# Side-chain replacements in a nanobody directed at ArsI2

The target was the arsenate reductase ArsI2 from *Synechocystis* sp.

Target sequence: MIVIYHNPDCGTSRNVLQLIEAAGYLPQVIEYVKEGWTKPQLLGLFAAADLTPRSALRTTKSPAAELNLLEETVTDAQILDAMVEYPILVNRPIVCTPKGVRLCRPSEVVLDLLDHWPSGPFAKEDGELIIDERGNRVYT

Starting nanobody, numbered sequentially along the chain: QLQLVESGGGLVQAGGSLRLSCTASGSDVPMGWFRQGPGKEREFVAVIGWSKGSPYYVDSVKGRFTISRDNAKNTLYLQMNSLKSEDTAVYYCAAFPFADSSTVYWGKGTRVTVSS

The two are predicted to dock like this:
């Protein structure tokens, strides 16, 4: 079972989803901005991914600054409560597989979660190559 | 179906320690502890992943409580040190399967009473 917490408006999130599909998987896609979060869900995901509410906070193109969440005095509990109210505040994409949970930023982090990679070449939407024509990971 | 069984609760004097255990029939999901004090809503205490990751704690227990997990024994632990009367609650083991993001599996709970 593969789950991706996906934002279709985000290039990184789209690249990760496309890579999972190119590797031959059929993931469960959760559009978290629409579906929202629960507090237990976020706590479980963050612990599994070695994240805190602060390290999982989406600081750009989100209301984080307007909500004063960037201040050092703001607690993880306050950030978590804000994430439930404003789902876009959670950074993306978070991917769950039997191998673990990761915030896949950059996109190629997802390769560590998969038993199989795309057999042919795979590139990000901007043309950056992640898997070469022989199915090997491209390191930069 | 995931089944959770807690043990280790009891009566303890303030400043004392207890260790809670939770046996689970499944693995590969995040697990944690929640508690419900008298007249209060159930609140988060601690959570841990199944293979990697750092535990996460509510601020009021940081430095006093330690969550740990033995995957070979399918057992989740909560070591509670420096207990305070505010820690009096029923403690629930919880598991969070990824396939259903809205479902939390709960144990029946184990009672902890901290006397002053």
């Amino acid at each position: 079972m593969i789950v991706i917490y996906h934002n279709p408006d985000c290039g990184t999130s789209r690249n990760v989803l496309q890579l999972i599909e190119a590797a031959g998987y059929l993931p469960q896609v959760i559009e978290y901005v629409k579906e929202g979060w629960t507090k237990p869900q976020l706590l479980g995901l963050f612990a599994a991914a070695d994240l805190t509410p602060r390290s999982a906070l989406r600081t750009t193109k989100s209301p984080a600054a307007e909500l004063n969440l960037l201040e050092e005095t703001v607690t993880d509990a306050q950030i978590l409560d804000a994430m439930v109210e404003y789902p876009i505040l959670v950074n993306r994409p978070i991917v769950c597989t039997p191998k673990g949970v990761r915030l896949c930023r950059p996109s190629e982090v997802v390769l560590d979660l998969l038993d199989h990679w795309p057999s042919g070449p795979f590139a990000k939407e901007d043309g950056e190559l992640i898997i070469d024509e022989r199915g090997n990971r491209v390191y930069t | 179906q995931l089944q959770l069984v807690e043990s280790g609760g009891g009566l303890v004097q303030a400043g004392g320690s207890l260790r809670l255990s939770c046996t689970a029939s499944g693995s590969d999901v995040p697990m944690g502890w929640f508690r419900q004090g008298p007249g209060k809503e159930r609140e988060f205490v601690a959570v841990i992943g199944w293979s990697k990751g750092s535990p996460y704690y509510v601020d009021s227990v940081k430095g006093r409580f330690t969550i740990s997990r033995d995957n070979a024994k399918n057992t989740l632990y909560l070591q509670m040190n420096s207990l305070k009367s505010e820690d009096t609650a029923v403690y629930y083991c919880a598991a969070f399967p990824f396939a259903d993001s809205s479902t939390v599996y709960w144990g029946k709970g184990t009672r902890v009473t901290v006397s002053s």

All structures were modelled, so every effect on binding is a prediction rather than a measurement.

## 1. I48->V/W50->T

In the binder's CDR2, I48 grazed target A47, while W50 lay against target A48, G100 and V101. The variant was a poorer predicted binder than the starting design, which remained the reference. No reliable pose emerged. Losing the broad indole ring may have removed useful packing, although the replacements were not separated.

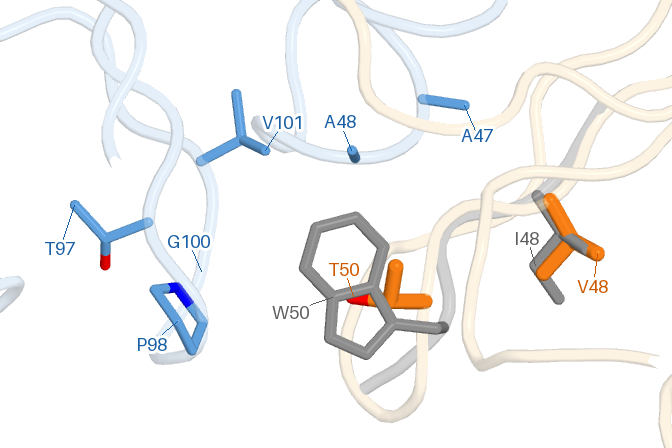
W50->T/I48->V near target A47, A48, G100 and V101, with old side chains gray, new ones orange and target residues blue. Here and below, any dashes link polar atoms that lie close in one sampled model; the discussion ignores those that don't recur across predictions.

## 2. W50->L/V104->F

Binder W50, which covered target A48, G100 and V101, was replaced together with CDR3 residue V104, which skimmed target P40. Predicted affinity decreased, and the reference was kept. Again the binder could not be placed reliably, suggesting that leucine's hydrophobicity was no substitute for the large ring.

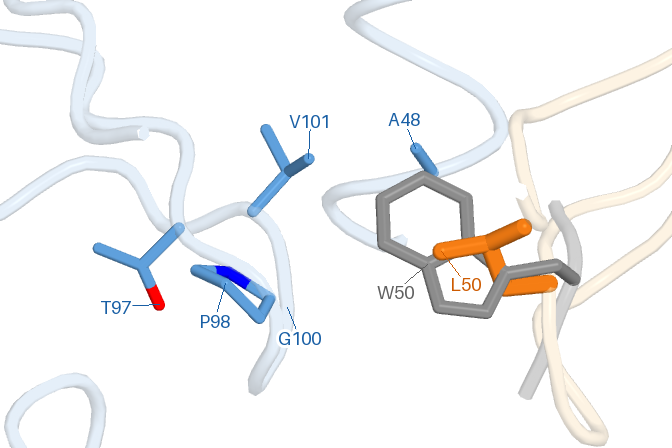
W50->L beside target A48, G100 and V101.

## 3. S54->R/A99->Y

Binder S54, in CDR2, hydrogen-bonded to target D50. In CDR3, A99 touched target M1 and bonded through its backbone to target Q28. The pair was predicted to be tolerated, leaving the reference unchanged. R54 formed a salt bridge with D50, and Y99 reached target M1, T97 and P98, perhaps only compensating for the bonds given up.

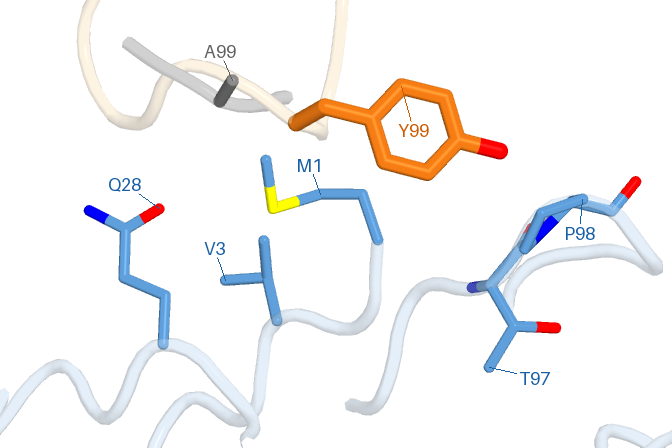
A99->Y among target M1, Q28, T97 and P98.

## 4. G53->R/A99->L

CDR2 residue G53 had only glancing contact with target A47, A48 and D50, while binder A99 met target M1 and Q28. The modelled interface improved, and this variant became the reference. R53 formed a salt bridge with D50, whereas L99 kept M1 but lost the Q28 bond. Charge pairing plausibly helped, though its share was not isolated.

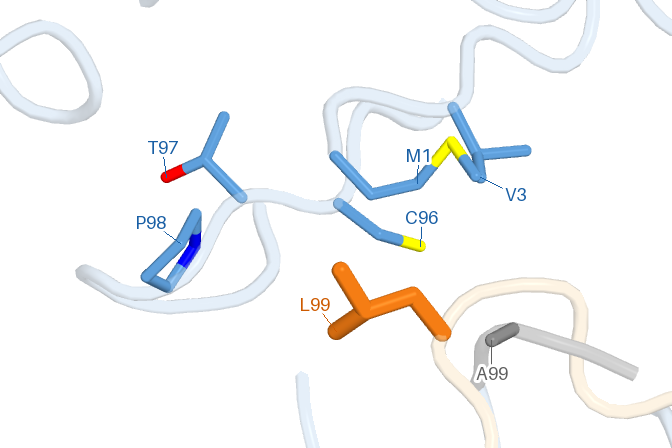
A99->L near target M1, C96 and P98, with the old binder superimposed on the new pose.

## 5. S54->R/Y56->E/F96->W

Binder S54 touched target D50, and Y56, just past CDR2, rested on target L43, P53 and D76. CDR3 residue F96 covered target P40 and G44. The combination was computed to be probably unfavorable and was dropped. In a shifted pose, W96 hydrogen-bonded to the P40 backbone, but R54 made little contact. E56 sat near D76, where repulsion between the acids may have compounded the loss of aromatic packing.

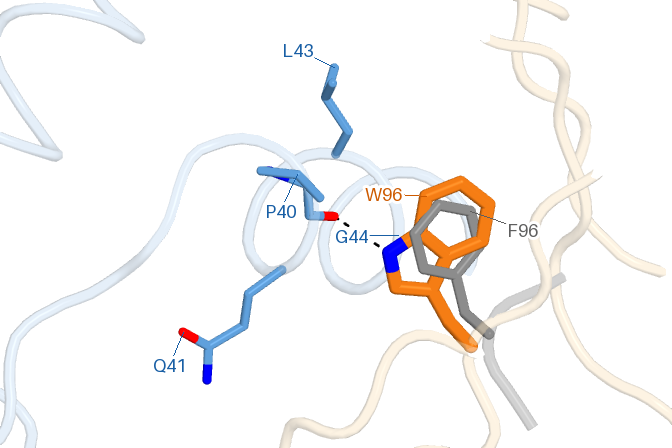
F96->W beside target P40, Q41, L43 and G44.

## 6. F98->L/V104->Y

In the reference's CDR3, F98 had no persistent partner and V104 scarcely reached target P40. Predicted affinity was essentially unchanged, so the reference stood. L98 settled against target G44 and L45, and Y104 against P40. Loss of the salt bridge from binder R53 may have offset this packing.

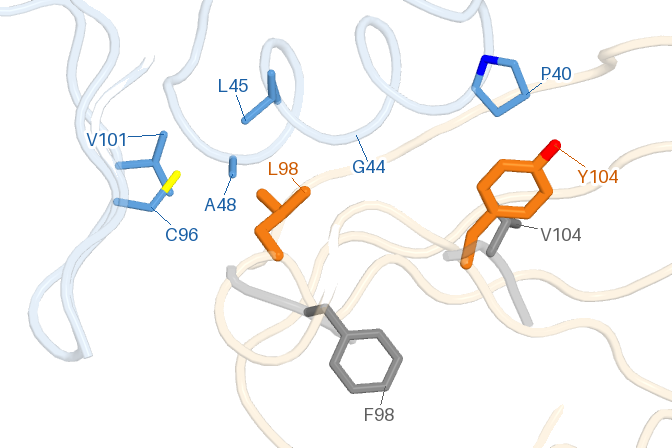
F98->L/V104->Y with target P40, G44 and L45.

## 7. D100->F/S101->G

CDR3 residue D100 lacked a stable contact, while its neighbor S101 touched target Q41. The modelled interface deteriorated, and neither replacement was kept. F100 found no partner, G101 only brushed target Y5, and binder L99 left target M1. An unburied ring or a more flexible loop could have been responsible.

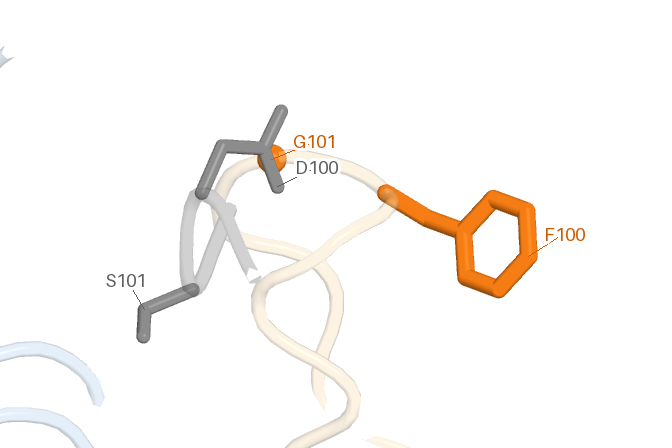
S101->G/D100->F, with the old binder overlaid on the new pose and no target residue near enough to draw.

## 8. S54->R/L99->A/D100->S

Binder S54 and L99 contacted target D50 and M1 respectively, and binder D100 had no regular partner. The variant was a poorer predicted binder and was set aside. R54 paired with D50 while binder R53 lost that bridge, suggesting that adjacent arginines competed for one carboxylate. The smaller A99 also gave up the M1 contact.

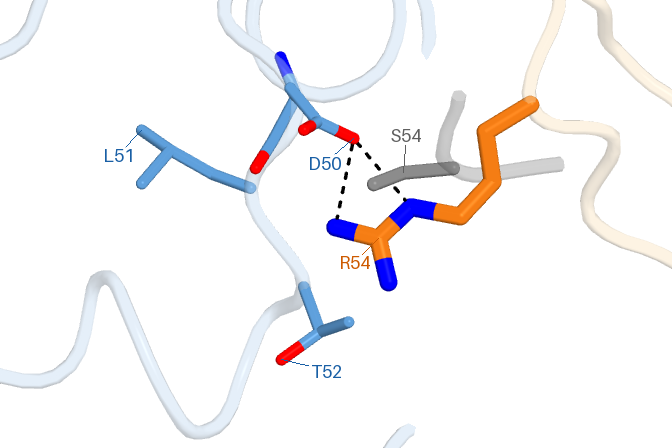
S54->R beside target D50, L51 and T52.

## 9. S54->I/F98->L/S101->T

Binder S54 lay against target D50 and binder S101 against target Q41, while F98 had no consistent contact. The replacements were computed to be neutral and were not adopted. L98 met target G44 and L45, and T101 met target Q28. These gains may have been balanced at D50, which I54 hardly reached and binder R53 no longer bridged.

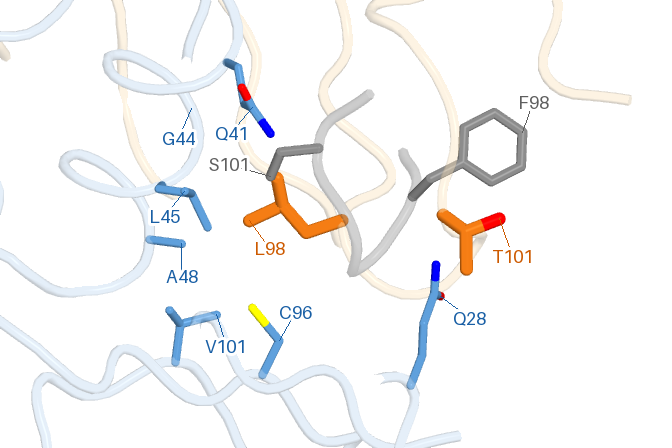
F98->L/S101->T near target Q28, Q41, G44 and L45.

## 10. S54->R/D100->S

Binder S54, touching target D50, and the unengaged D100 were replaced, this time with L99 retained. The pair was predicted to be severely damaging, and the reference was kept. No dependable pose was obtained. Neighboring arginines were again a possible cause, but no contacts could explain why the penalty exceeded that of variant 8.

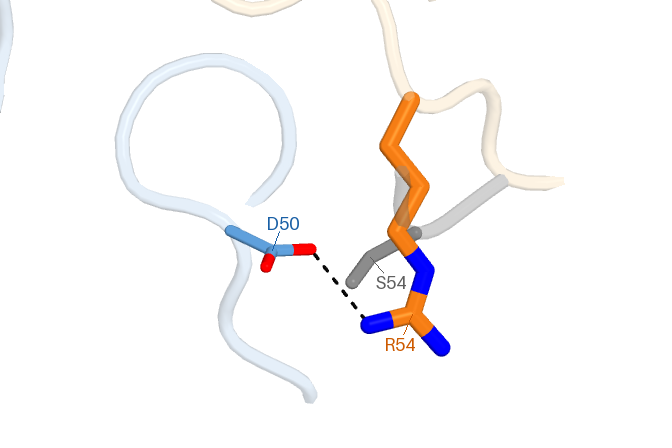
S54->R with target D50.

## 11. F96->W/F98->L/V104->Y

Within CDR3, F96 rested on target P40 and G44, F98 had no lasting contact, and V104 grazed P40. Predicted affinity increased, making this variant the reference. W96 hydrogen-bonded to the P40 backbone and stayed against G44, Y104 leaned on P40, and L98 skimmed target C96 and V101.

Only F96->W distinguished this design from the neutral variant 6, so it made the difference in this background, probably because the indole NH donates a hydrogen bond that phenylalanine cannot. In variant 5, the accompanying replacements had presumably masked that benefit.

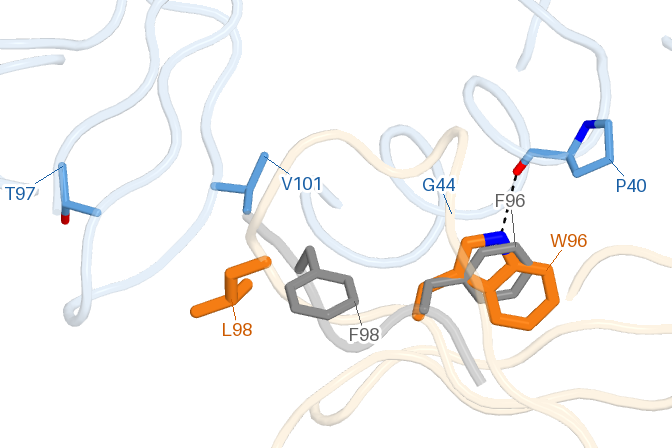
F98->L/F96->W with target P40, G44, T97 and V101.

## 12. V29->Y/D100->S

Neither V29 in CDR1 nor D100 in CDR3 engaged the target consistently. Their replacement was predicted to be tolerated but was not carried forward. Y29 remained unengaged, while S100 touched target V3. Binder S54 gained a hydrogen bond to target D50 as binder S51 and R53 lost their polar links to it, apparently an even exchange.

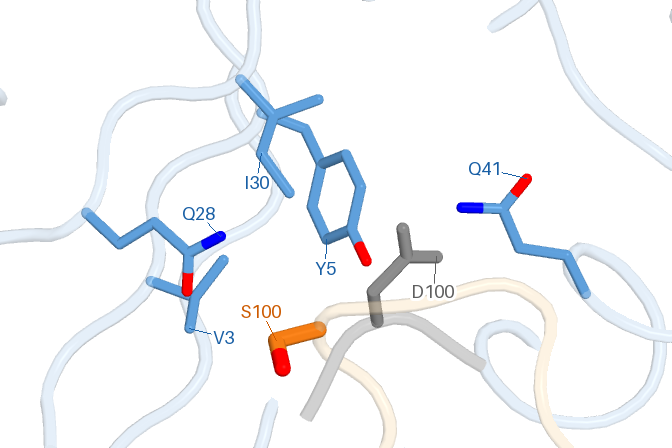
D100->S near target V3, Y5 and Q28.

## 13. M31->L/S54->I/D100->S

Binder M31, at the end of CDR1, and D100 lacked stable contacts, and S54 lightly touched target D50. The modelled interface deteriorated sharply, and the variant was discarded. L31 reached target A47 in a shifted pose, binder P30 and V47 lost their hold on A47, and I54 only grazed target T52. Position 31 usually faces a nanobody's core, so altering it may have displaced the loops, though no single replacement could be blamed.

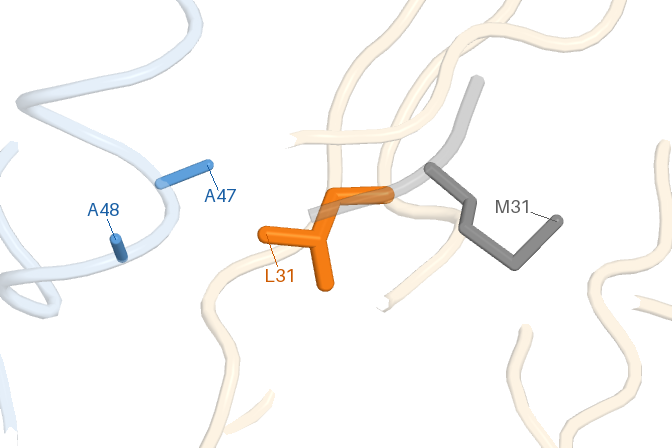
M31->L beside target A47 and A48.

## 14. Y56->H/D100->Y/S101->Y

Binder Y56 lay on target L43, P53 and D76. In CDR3, D100 had no firm contact and S101 brushed target Y5 and Q41. The variant was a comparable predicted binder, so the reference stayed. H56 kept the same partners, suggesting that another ring could serve there. Y100 engaged target V3, Y5 and Q28, and Y101 spread over target G44, L45, A48, C96 and V101. The contacts did not explain why this brought no gain.

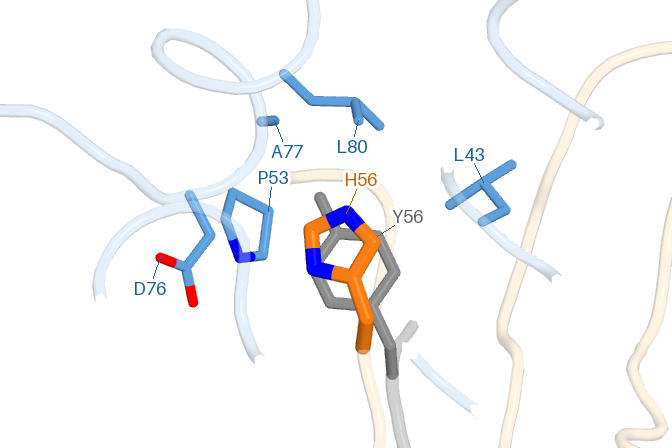
Y56->H against target L43, P53 and D76.

## 15. S54->N/L99->I

Binder S54 and L99 made only marginal contact with target D50 and M1 respectively. The pair was predicted to be advantageous and was retained. N54 hydrogen-bonded to the D50 backbone and touched target T52, while I99 fitted against target M1, C96 and T97. Binder D100 also gained a backbone hydrogen bond to target Y5. The amide's longer reach and isoleucine's different branching may both have helped, but neither was tested alone.

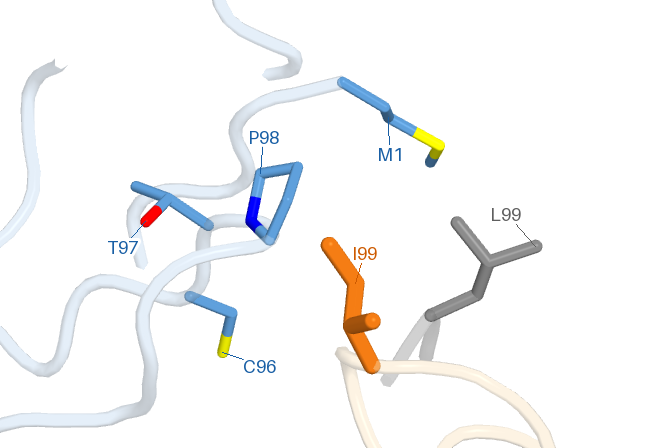
L99->I among target M1, C96, T97 and P98.

## The final design and the target's preferences

Variant 15 was the best overall and a far better predicted binder than the start, with a confidently modelled interface. It carried G53->R/S54->N/F96->W/F98->L/A99->I/V104->Y.

Final sequence: QLQLVESGGGLVQAGGSLRLSCTASGSDVPMGWFRQGPGKEREFVAVIGWSKRNPYYVDSVKGRFTISRDNAKNTLYLQMNSLKSEDTAVYYCAAWPLIDSSTYYWGKGTRVTVSS

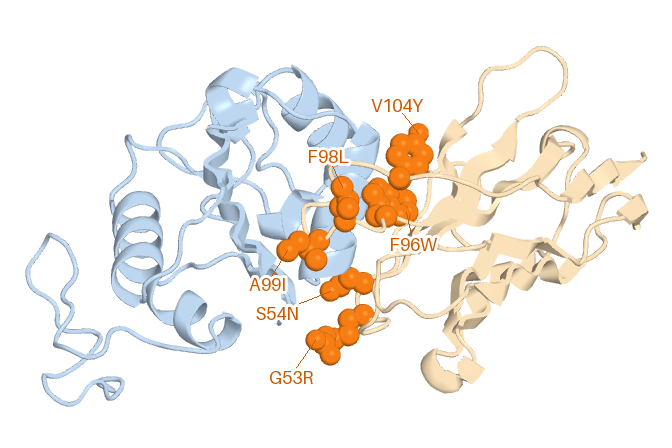
The final complex, with the target pale blue, the binder pale orange and side chains that differ from the start as orange spheres.

The predictions favored covering the target helix from P40 to A48 with nonpolar and aromatic side chains, supplied by binder P30, F44, V47, Y56, W96 and Y104. The clearest individual preference was for tryptophan at 96, which combined packing with a hydrogen bond to the target backbone. Around target D50, the favored arrangement was a single arginine at binder position 53, supported by neutral polar S51 and N54. Target M1, C96 and T97 suited a branched aliphatic residue at binder position 99.

The predictions disfavored variants with arginines at both binder positions 53 and 54, an acid at 56, F100 with G101, or leucine at 31. Smaller residues at 50 also fared poorly in the starting design, although W50 was not among the final contacts. Each caution came from combined replacements, and extra contacts alone did not reliably increase predicted affinity.